# Fitting a minibinder to a CheW-like protein

How does a small helical protein grip a surface that is both oily and charged? This site on a CheW-like protein from Spongiibacter mixes leucines and prolines with arginines, aspartates and exposed backbone. A binder has to cover the nonpolar groups while offering partners to any polar groups it takes away from water.

The target sequence is: MRKSMNDAADRKELPQSLPCLLLPLQKGGLLLPNASVPEIILARQLSSTLSSTFILGMLPWRNVQLPIISFEGLCDGQIPNNLALRRVAIIKGLQNPERLPFYGIVVSAIPQVLHLSADDVKGIEGEERVGCRQHVSIAGRAMMLPDCDQIEARILNDLHPE

The starting minibinder, 69 residues long, is: MIRRIFRFFRRRVRNRAGEKEKEEIEKLMERAYERLGFSEEELEELIESYSPKGPIFLALILEYFLSKR

Modelled complex:
């Protein structure tokens, strides 16, 4: 059966600009649609359940426990200090939401909302990095589009190493 | 059929995107088709509206819709 008329009409109305969120890292940042990030919280209750430079631990959120990762740890292998003082961006899973509906990424500062049109986002050259799908420039600022499938697959592999 | 939309997409972007980038966007379109019930006409409209100079913004748009579920 067809979806409701309200849902179909909403999808057919193309946005003039897309609200996106810049997740600051120690160097550069990750760019995602704002809708992908339902909440930003403090990492005060982070509990370490894995010995990993990538999955830093589990965090309670809305009556579930979610894995919290370091994007830098994916590439650099270093565990950030003072994690309880950091913010965590909660991300909706795209690859396999039945197995990984949400996860968190530690950020280095307060994320920034950007309203972008197609002309605002330009592909640029950059180093190949695990977890980076594309290097982009917005108003002269270099950022990365995350490879969500690669990131999410690695979370699932680390949680269930079989 | 979704394969017709993939061919349409690839013609529109031609040399403005690498093969890996095209494959990633096709995955996102397939997810929009399968999970959200986008029609081929709706996907065609997104491609025409958001990828005139390359597909980077189209990928962001598809992720946006997939996150709204």

All the structures and binding effects described here are computed, and none is measured. Each candidate makes several swaps in the working design, the best one so far. Residues belong to the binder unless identified as the target's.

## E24S, L28R, F38L and E42D

Glu24 lies against target Arg133, which Leu28 grazes, while Phe38 and Glu42 meet target Arg11 through packing and a salt bridge. What happens if Leu28 becomes arginine and the others shrink?

The candidate ranks far lower, with no dependable binding pose. Arg28 may repel target Arg133, and the shorter Asp42 may fall short of its partner, but neither idea can be checked against contacts.

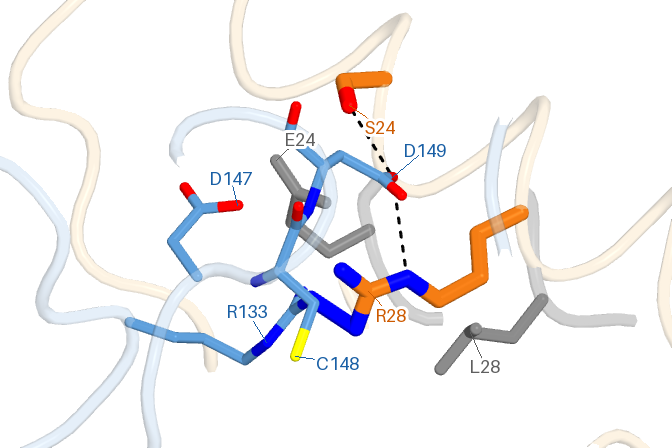
L28R and E24S near target Arg133, Asp147 and Asp149, with old side chains gray, new ones orange and target residues blue. The close-ups each come from a single predicted structure, whose polar contacts are dashed; a bond that most other predictions lack is treated as absent in the text.

## F38W, I61M, S67Y and R69T

Phe38 touches target Arg11, and Ile61 target Leu18. Ser67 hydrogen-bonds to target Ser36, and Arg69 to the backbone of target Gly93. Does more bulk at 38 and 67 help, alongside methionine at 61 and threonine at 69?

Predicted affinity is about the same, so the starting design stays. Tyr67 reaches target Pro33 and Leu94 but gives up the serine's side-chain hydrogen bond, while Trp38 and Thr69 lose the old partners. Gains and losses may cancel.

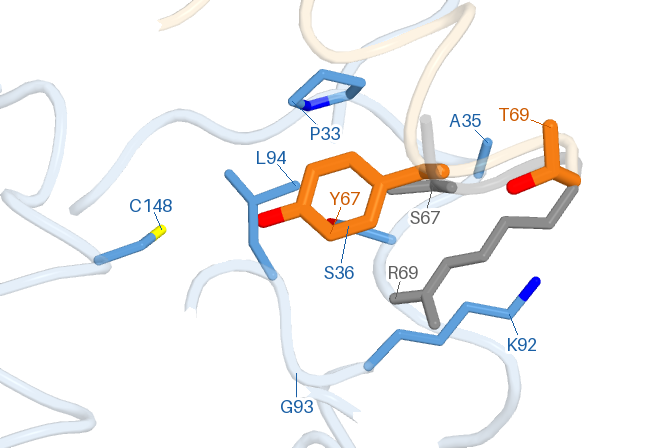
S67Y and R69T beside target Pro33, Ser36, Gly93 and Leu94.

## E21V, F38Y, G54N and I56L

Glu21 brushes target Gln134, Phe38 rests on target Arg11, and Ile56 sits against target Gln134 and Val136. Gly54, in a loop, has no lasting contact. What comes of giving it an amide side chain while making the other three swaps?

This candidate ranks higher and becomes the working design. Asn54 hydrogen-bonds to the backbone of target Ala118 and Val121, and Leu56 meets target Gln134 and Leu145. Contacts at 21 and 38 change little. Elsewhere, Lys20 gains a hydrogen bond to target Cys132, and Glu24 a salt bridge to target Arg133. The anchored loop and adjusted packing plausibly help, though no swap is tested alone.

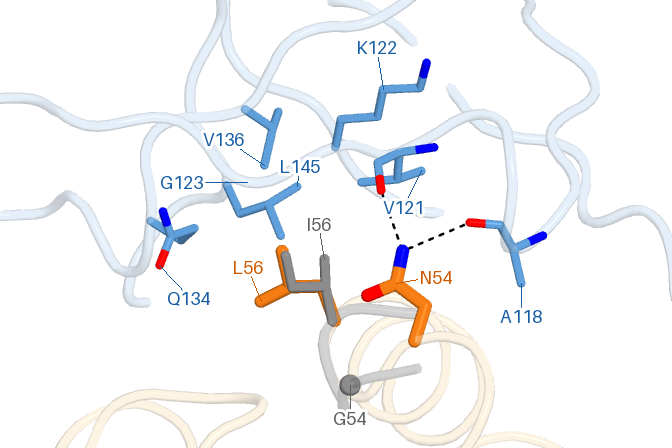
I56L and G54N among target Ala118, Val121, Gln134 and Leu145.

## L36I, E42R, F57K and E63L

The Leu36 backbone and Glu42 both engage target Arg11. Phe57 covers target Leu18 and Leu116 through Ala118, and Glu63 pairs with target Arg133. Can the interface take new positive charges at 42 and 57, with isoleucine at 36 and leucine at 63?

The calculation strongly disfavors the set and cannot place the binder reliably. Lys57 would bring charge into an oily patch, and Arg42 would face another arginine, both likely costs.

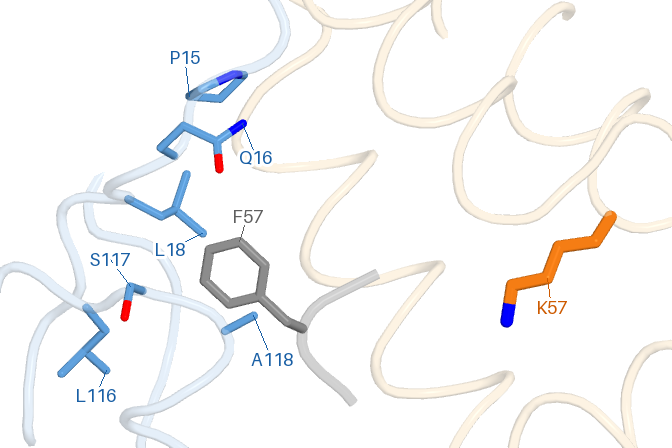
F57K laid onto the earlier pose, near target Leu18, Leu116 and Ala118.

## K20N, E45I, K53N and F57W

Lys20 engages target Cys132 and Asp147, Glu45 touches target Leu14, and Lys53 touches target Ala118. If these change while Phe57 grows into tryptophan over its leucine patch, does the larger ring pay off?

The candidate scores below the working design. Trp57 keeps the patch and adds target Val121, and Ile45 still meets target Leu14, but neither new asparagine holds a contact. The lost lysine interactions may outweigh the added surface, or the larger ring may fit less well.

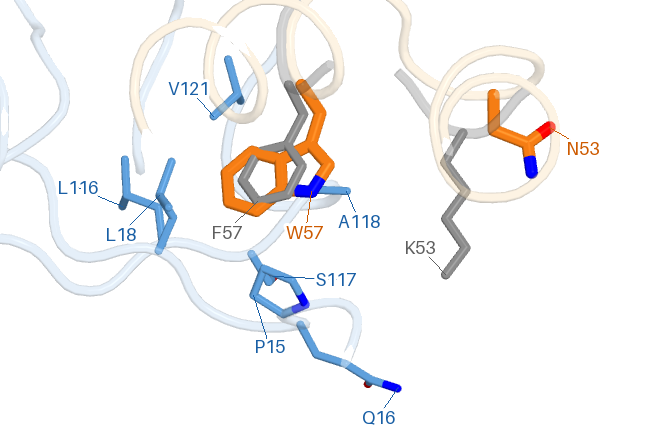
F57W and K53N with target Leu18, Leu116, Ala118 and Val121.

## E24Y, Y33Q, Y64M and K68D

Glu24 forms a salt bridge with target Arg133, and Lys68 with target Asp10. Tyr64 spreads over target Leu18, Pro19, Pro33 and Ala35, while Tyr33 has no regular partner. How much do those bridges and rings matter?

The ranking hardly moves, and the swaps are not kept. Tyr24 still leans on target Arg133 and Met64 on target Leu18 and Pro33, but both bridges are gone. Exposed ion pairs often contribute little because water competes for them, which may apply here.

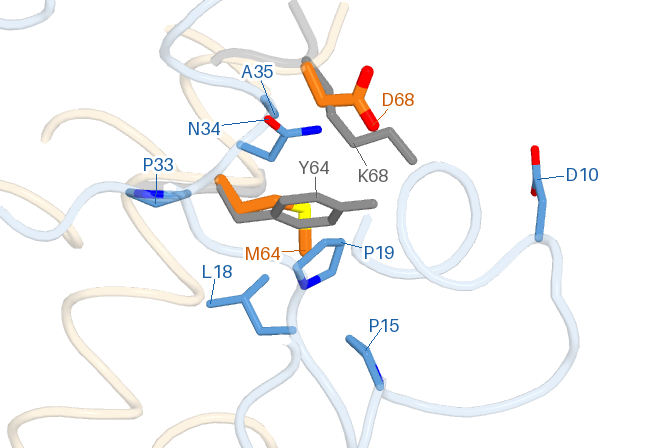
Y64M and K68D near target Asp10, Leu18, Pro33 and Ala35.

## V21I, E42M, L60N and Y64H

Val21 grazes target Arg133 and Gln134, and Glu42 pairs with target Arg11. In helix 4, Leu60 and Tyr64 share target Pro33. What if this pair becomes more polar while 21 and 42 become oilier?

Binding is predicted to be much weaker, and no convincing pose emerges. Asn60 is a reasonable suspect, since an amide is costly to bury against nonpolar surface, although the salt bridge at 42 is also removed.

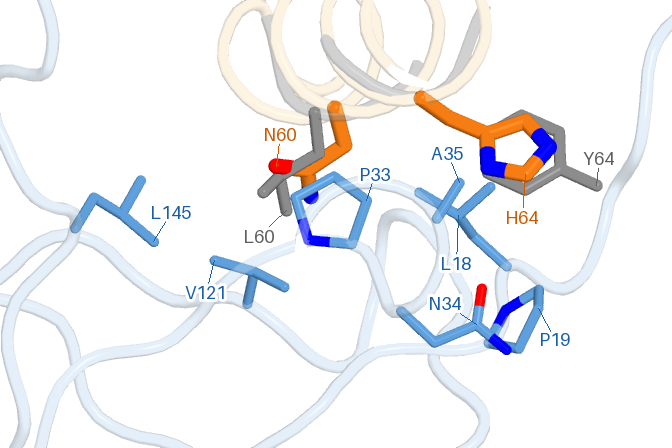
Y64H and L60N laid onto the earlier pose, beside target Leu18, Pro33 and Leu145.

## R31V, E42Q, Y50L and N54F

Arg31 and Glu42 pair with target Asp149 and Arg11, respectively. Tyr50 hydrogen-bonds to the target backbone at Pro15, and Asn54 does so at target Ala118 and Val121. Can uncharged, mostly hydrophobic side chains stand in?

This candidate scores far below the working design, with its placement unresolved. Each swap removes a salt bridge or hydrogen bond, so the combined loss probably leaves too little to orient the binder.

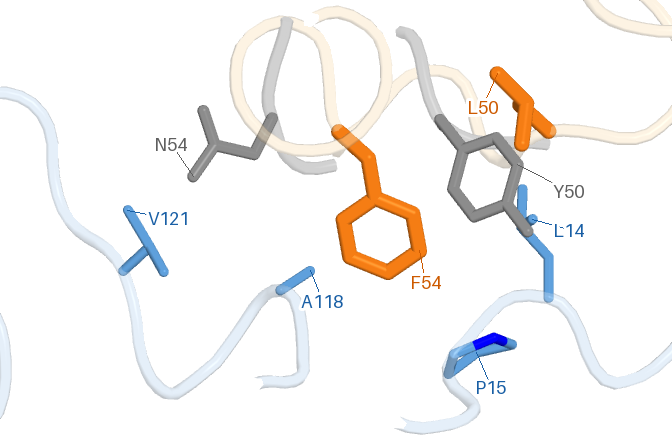
N54F and Y50L with target Leu14, Pro15, Ala118 and Val121.

## E24A, A32V, Y64D and R69N

Glu24 pairs with target Arg133 but lies near the like charge of target Asp147, just as Arg69 lies near target Arg11. Ala32 has no lasting contact, and Tyr64 covers the patch around target Pro33. What follows from removing both charges, enlarging 32 and trading the ring for aspartate?

The calculation favors this candidate, and all four swaps enter the working design. Ala24 still touches target Arg133, Asp64 keeps target Leu18 and Pro33, and Lys68 now meets target Ala35. Asn69 only brushes target Lys3, and Val32 stays off the interface. Relief of charge repulsion could explain the gain, though the individual contributions are unknown.

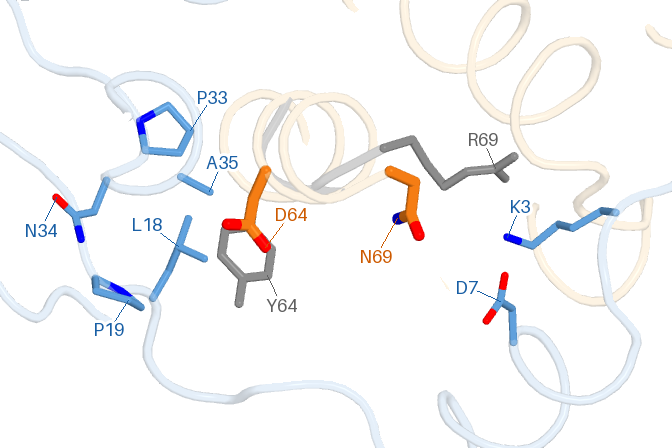
Y64D and R69N near target Lys3, Leu18, Pro33 and Ala35.

## L36P, G37S, E42R and S67R

Leu36 and Gly37 skim target Arg11, the partner of Glu42, and Ser67 nestles against target Ala35 and Ser36. How do two new arginines fare, together with proline and serine where helix 2 ends?

The swaps are expected to reduce affinity. Arg67 adds contacts with target Lys92 and Leu94, while Arg42 reaches the backbone of target Glu13 in place of the salt bridge. Arg35, though unchanged, loses its hold on target Leu94, Gln95 and Pro97, perhaps because the neighboring proline distorts the helix.

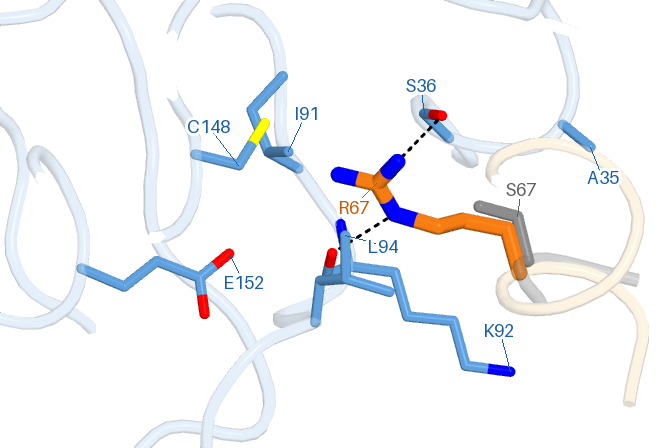
S67R among target Ala35, Ser36, Lys92 and Leu94.

## K53I, F57S, L60W and S67Y

Lys53 touches target Ala118, Phe57 covers target Leu18 and Leu116, Leu60 meets target Pro33, and Ser67 bonds to target Ser36. Can added hydrophobic surface at the other three positions make up for a small serine at 57?

The candidate ranks far lower and has no trustworthy pose. Tyr67 was tolerated in an earlier combination, so suspicion falls more on uncovering the patch beneath 57 or crowding the space at 60.

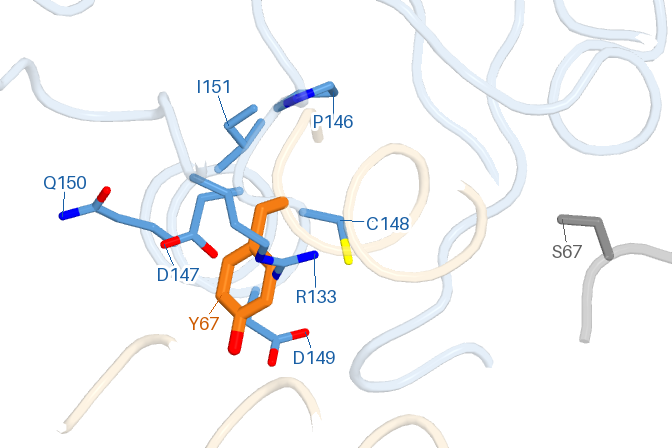
S67Y laid onto the earlier pose, with target Arg133, Asp147, Cys148 and Asp149.

## K27L, L56N, F57M and D64N

Lys27 just reaches target Asp149. Leu56 fits against target Val121, Gln134 and Leu145, while Phe57 and Asp64 share target Leu18. Is roughly preserving side-chain size enough?

A large drop in affinity is predicted, and the binder's position is uncertain. Asparagine resembles leucine in outline but is polar, and methionine lacks the flat, rigid face of phenylalanine. Poorer packing at 56 and 57 is therefore a likely cause.

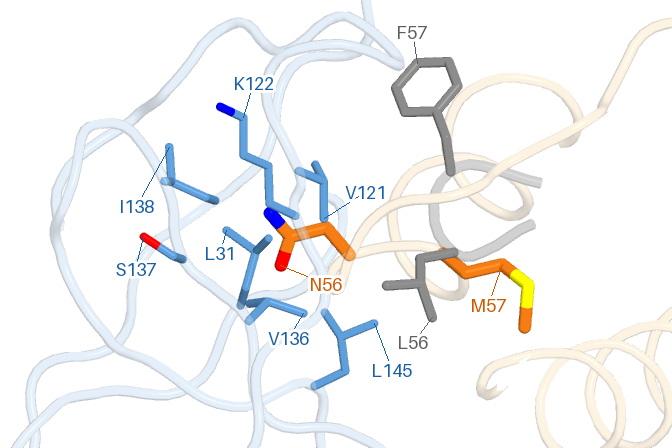
F57M and L56N laid onto the earlier pose, with target Val121, Val136 and Leu145.

## K27Y, R35Y, L60S and E63Y

Lys27 skims target Asp149, and Arg35 hydrogen-bonds to the backbone of target Leu94 and Gln95. Leu60 and Glu63 both lie on target Pro33. What do three tyrosines and a serine offer instead?

The set is heavily disfavored by the calculation, which finds no reliable arrangement. Tyrosine cannot reproduce arginine's spread of hydrogen-bond donors, and Ser60 would cover less nonpolar surface. Either change could contribute.

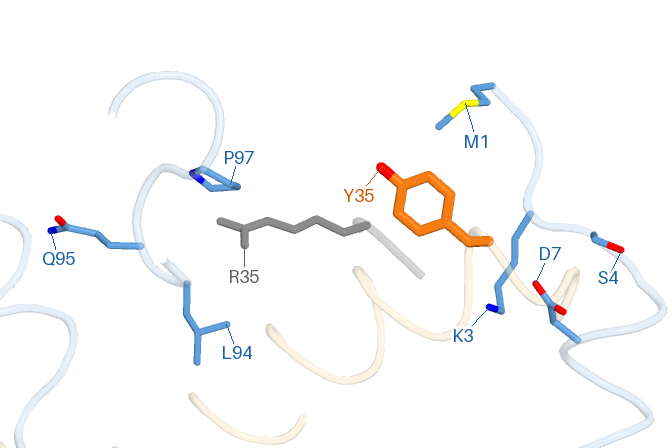
R35Y laid onto the earlier pose, near target Leu94, Gln95 and Pro97.

## V21S, R31P, Y50L and L56A

Val21 lightly touches target Gln134, Arg31 pairs with target Asp149, Tyr50 covers target Leu14 and Pro15, and Leu56 reaches target Val121 and Leu145. What happens when all four get smaller?

The candidate scores far lower, and its pose shifts. Leu50 leaves the target, while Ser21, Pro31 and Ala56 make only glancing contacts. Lost packing and the missing salt bridge probably add up, and proline may also disrupt helix 2.

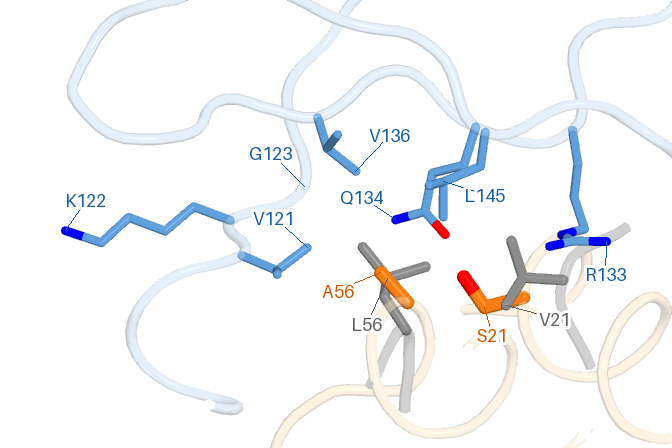
L56A and V21S beside target Val121, Arg133, Gln134 and Leu145.

## S49E, K53R, I61V and E63N

Ser49 grazes target Leu14, Lys53 touches target Ala118, Ile61 meets target Leu18, and Glu63 pairs with target Arg133. Does it help to redistribute the charges and trim position 61?

The candidate ranks about level with the working design, which stays. Glu49 and Arg53 hydrogen-bond to target Gln16, and Arg53 pairs with target Asp119. Asn63 exchanges the salt bridge for a hydrogen bond to target Ser36, and Val61 scarcely reaches target Leu18. The new polar contacts may only offset what is lost.

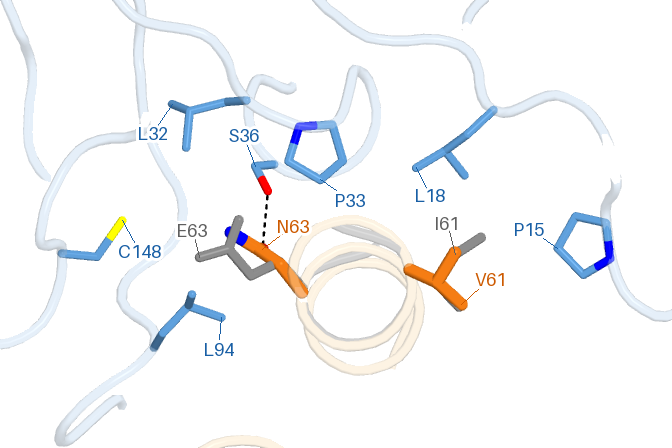
E63N and I61V near target Leu18, Pro33, Ser36 and Leu94.

## E42A, E45V, Y50L and L56W

Along helix 3, Glu42 pairs with target Arg11, and Glu45 and Tyr50 lie on target Leu14. If all three shrink, can tryptophan in place of Leu56, beside target Val121 and Leu145, compensate?

This candidate is predicted to bind more weakly. Ala42 and Leu50 lose contact, and Val45 moves to target Ala9. Trp56 meets target Gly123, Gln134 and Val136, a somewhat different surface from the one leucine covers. That packing apparently cannot repay a loosened helix 3.

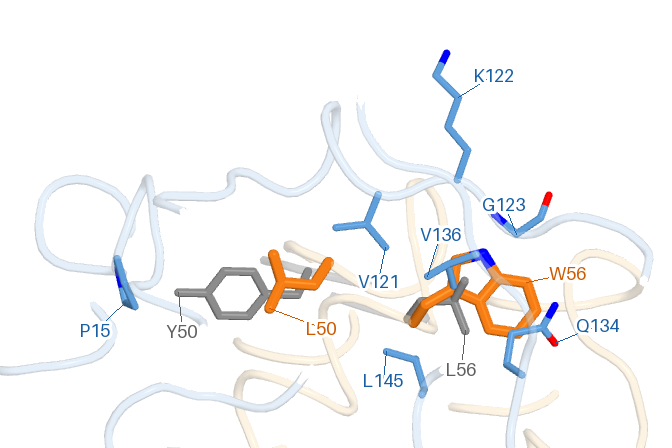
L56W and Y50L with target Pro15, Gly123, Gln134 and Val136.

## G37Y, Y50L, L56H and F57S

Gly37 brushes target Arg11, Tyr50 holds target Pro15, and Leu56 and Phe57 cover patches around target Leu145 and Leu18. What if the loop gains a ring, 50 loses one, and 56 and 57 turn polar?

Affinity is expected to fall sharply, and no credible pose is found. Three packing positions change together, probably removing more than a tyrosine at the edge can supply.

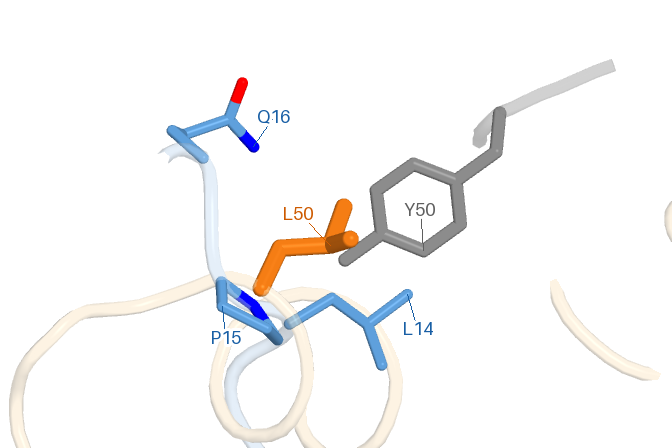
Y50L laid onto the earlier pose, beside target Leu14, Pro15 and Gln16.

## R35H, Y50W, L56I and L66M

Arg35 bonds to the backbone of target Leu94 and Gln95, and Tyr50 to that of target Pro15. Leu56 touches target Val121, Gln134 and Leu145, and Leu66 grazes target Leu94. Are chemically related residues interchangeable here?

The candidate ranks far below the working design. His35 loses contact, Trp50 keeps only target Leu14, and Ile56 only target Gln134, although Met66 settles onto target Leu94. Exact reach and hydrogen-bond geometry seem to matter more than family resemblance.

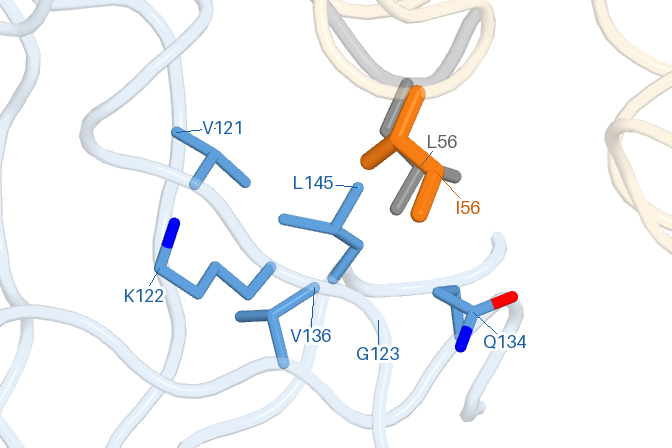
L56I among target Val121, Gln134, Val136 and Leu145.

## What does this target want from a binder?

The best design overall combines E21V, F38Y, G54N and I56L with E24A, A32V, Y64D and R69N. It ranks higher than the start, and its interface is predicted with confidence.

Its sequence is: MIRRIFRFFRRRVRNRAGEKVKEAIEKLMERVYERLGYSEEELEELIESYSPKNPLFLALILEDFLSKN

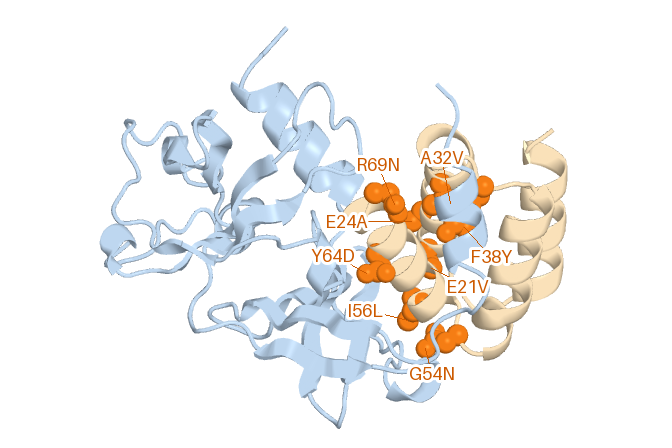
The whole final complex, with the target pale blue, the binder pale orange and side chains that differ from the start as orange spheres.

Because the swaps come in groups, the preference at each position is an inference. The predictions favor a hydrophobic center on helix 4: leucine at 56 against target Val121 and Leu145, phenylalanine at 57 over target Leu18 and Leu116, and leucine at 60 on target Pro33. Every candidate that replaces one of these residues ranks lower.

Around that center, they favor side chains that hydrogen-bond to the target's backbone: Arg35 to target Leu94 and Gln95, Tyr50 to target Pro15, and Asn54 to target Ala118 and Val121. They also favor keeping Arg31 opposite target Asp149 and Glu42 opposite target Arg11.

Positions 24, 61, 63, 64, 67 and 69 look more forgiving, and modest neutral residues at 24 and 69 may help by avoiding like charges. The predictions argue against small or polar residues in the hydrophobic center, proline in helix 2, and extra bulk gained at the expense of hydrogen bonds to the target's backbone.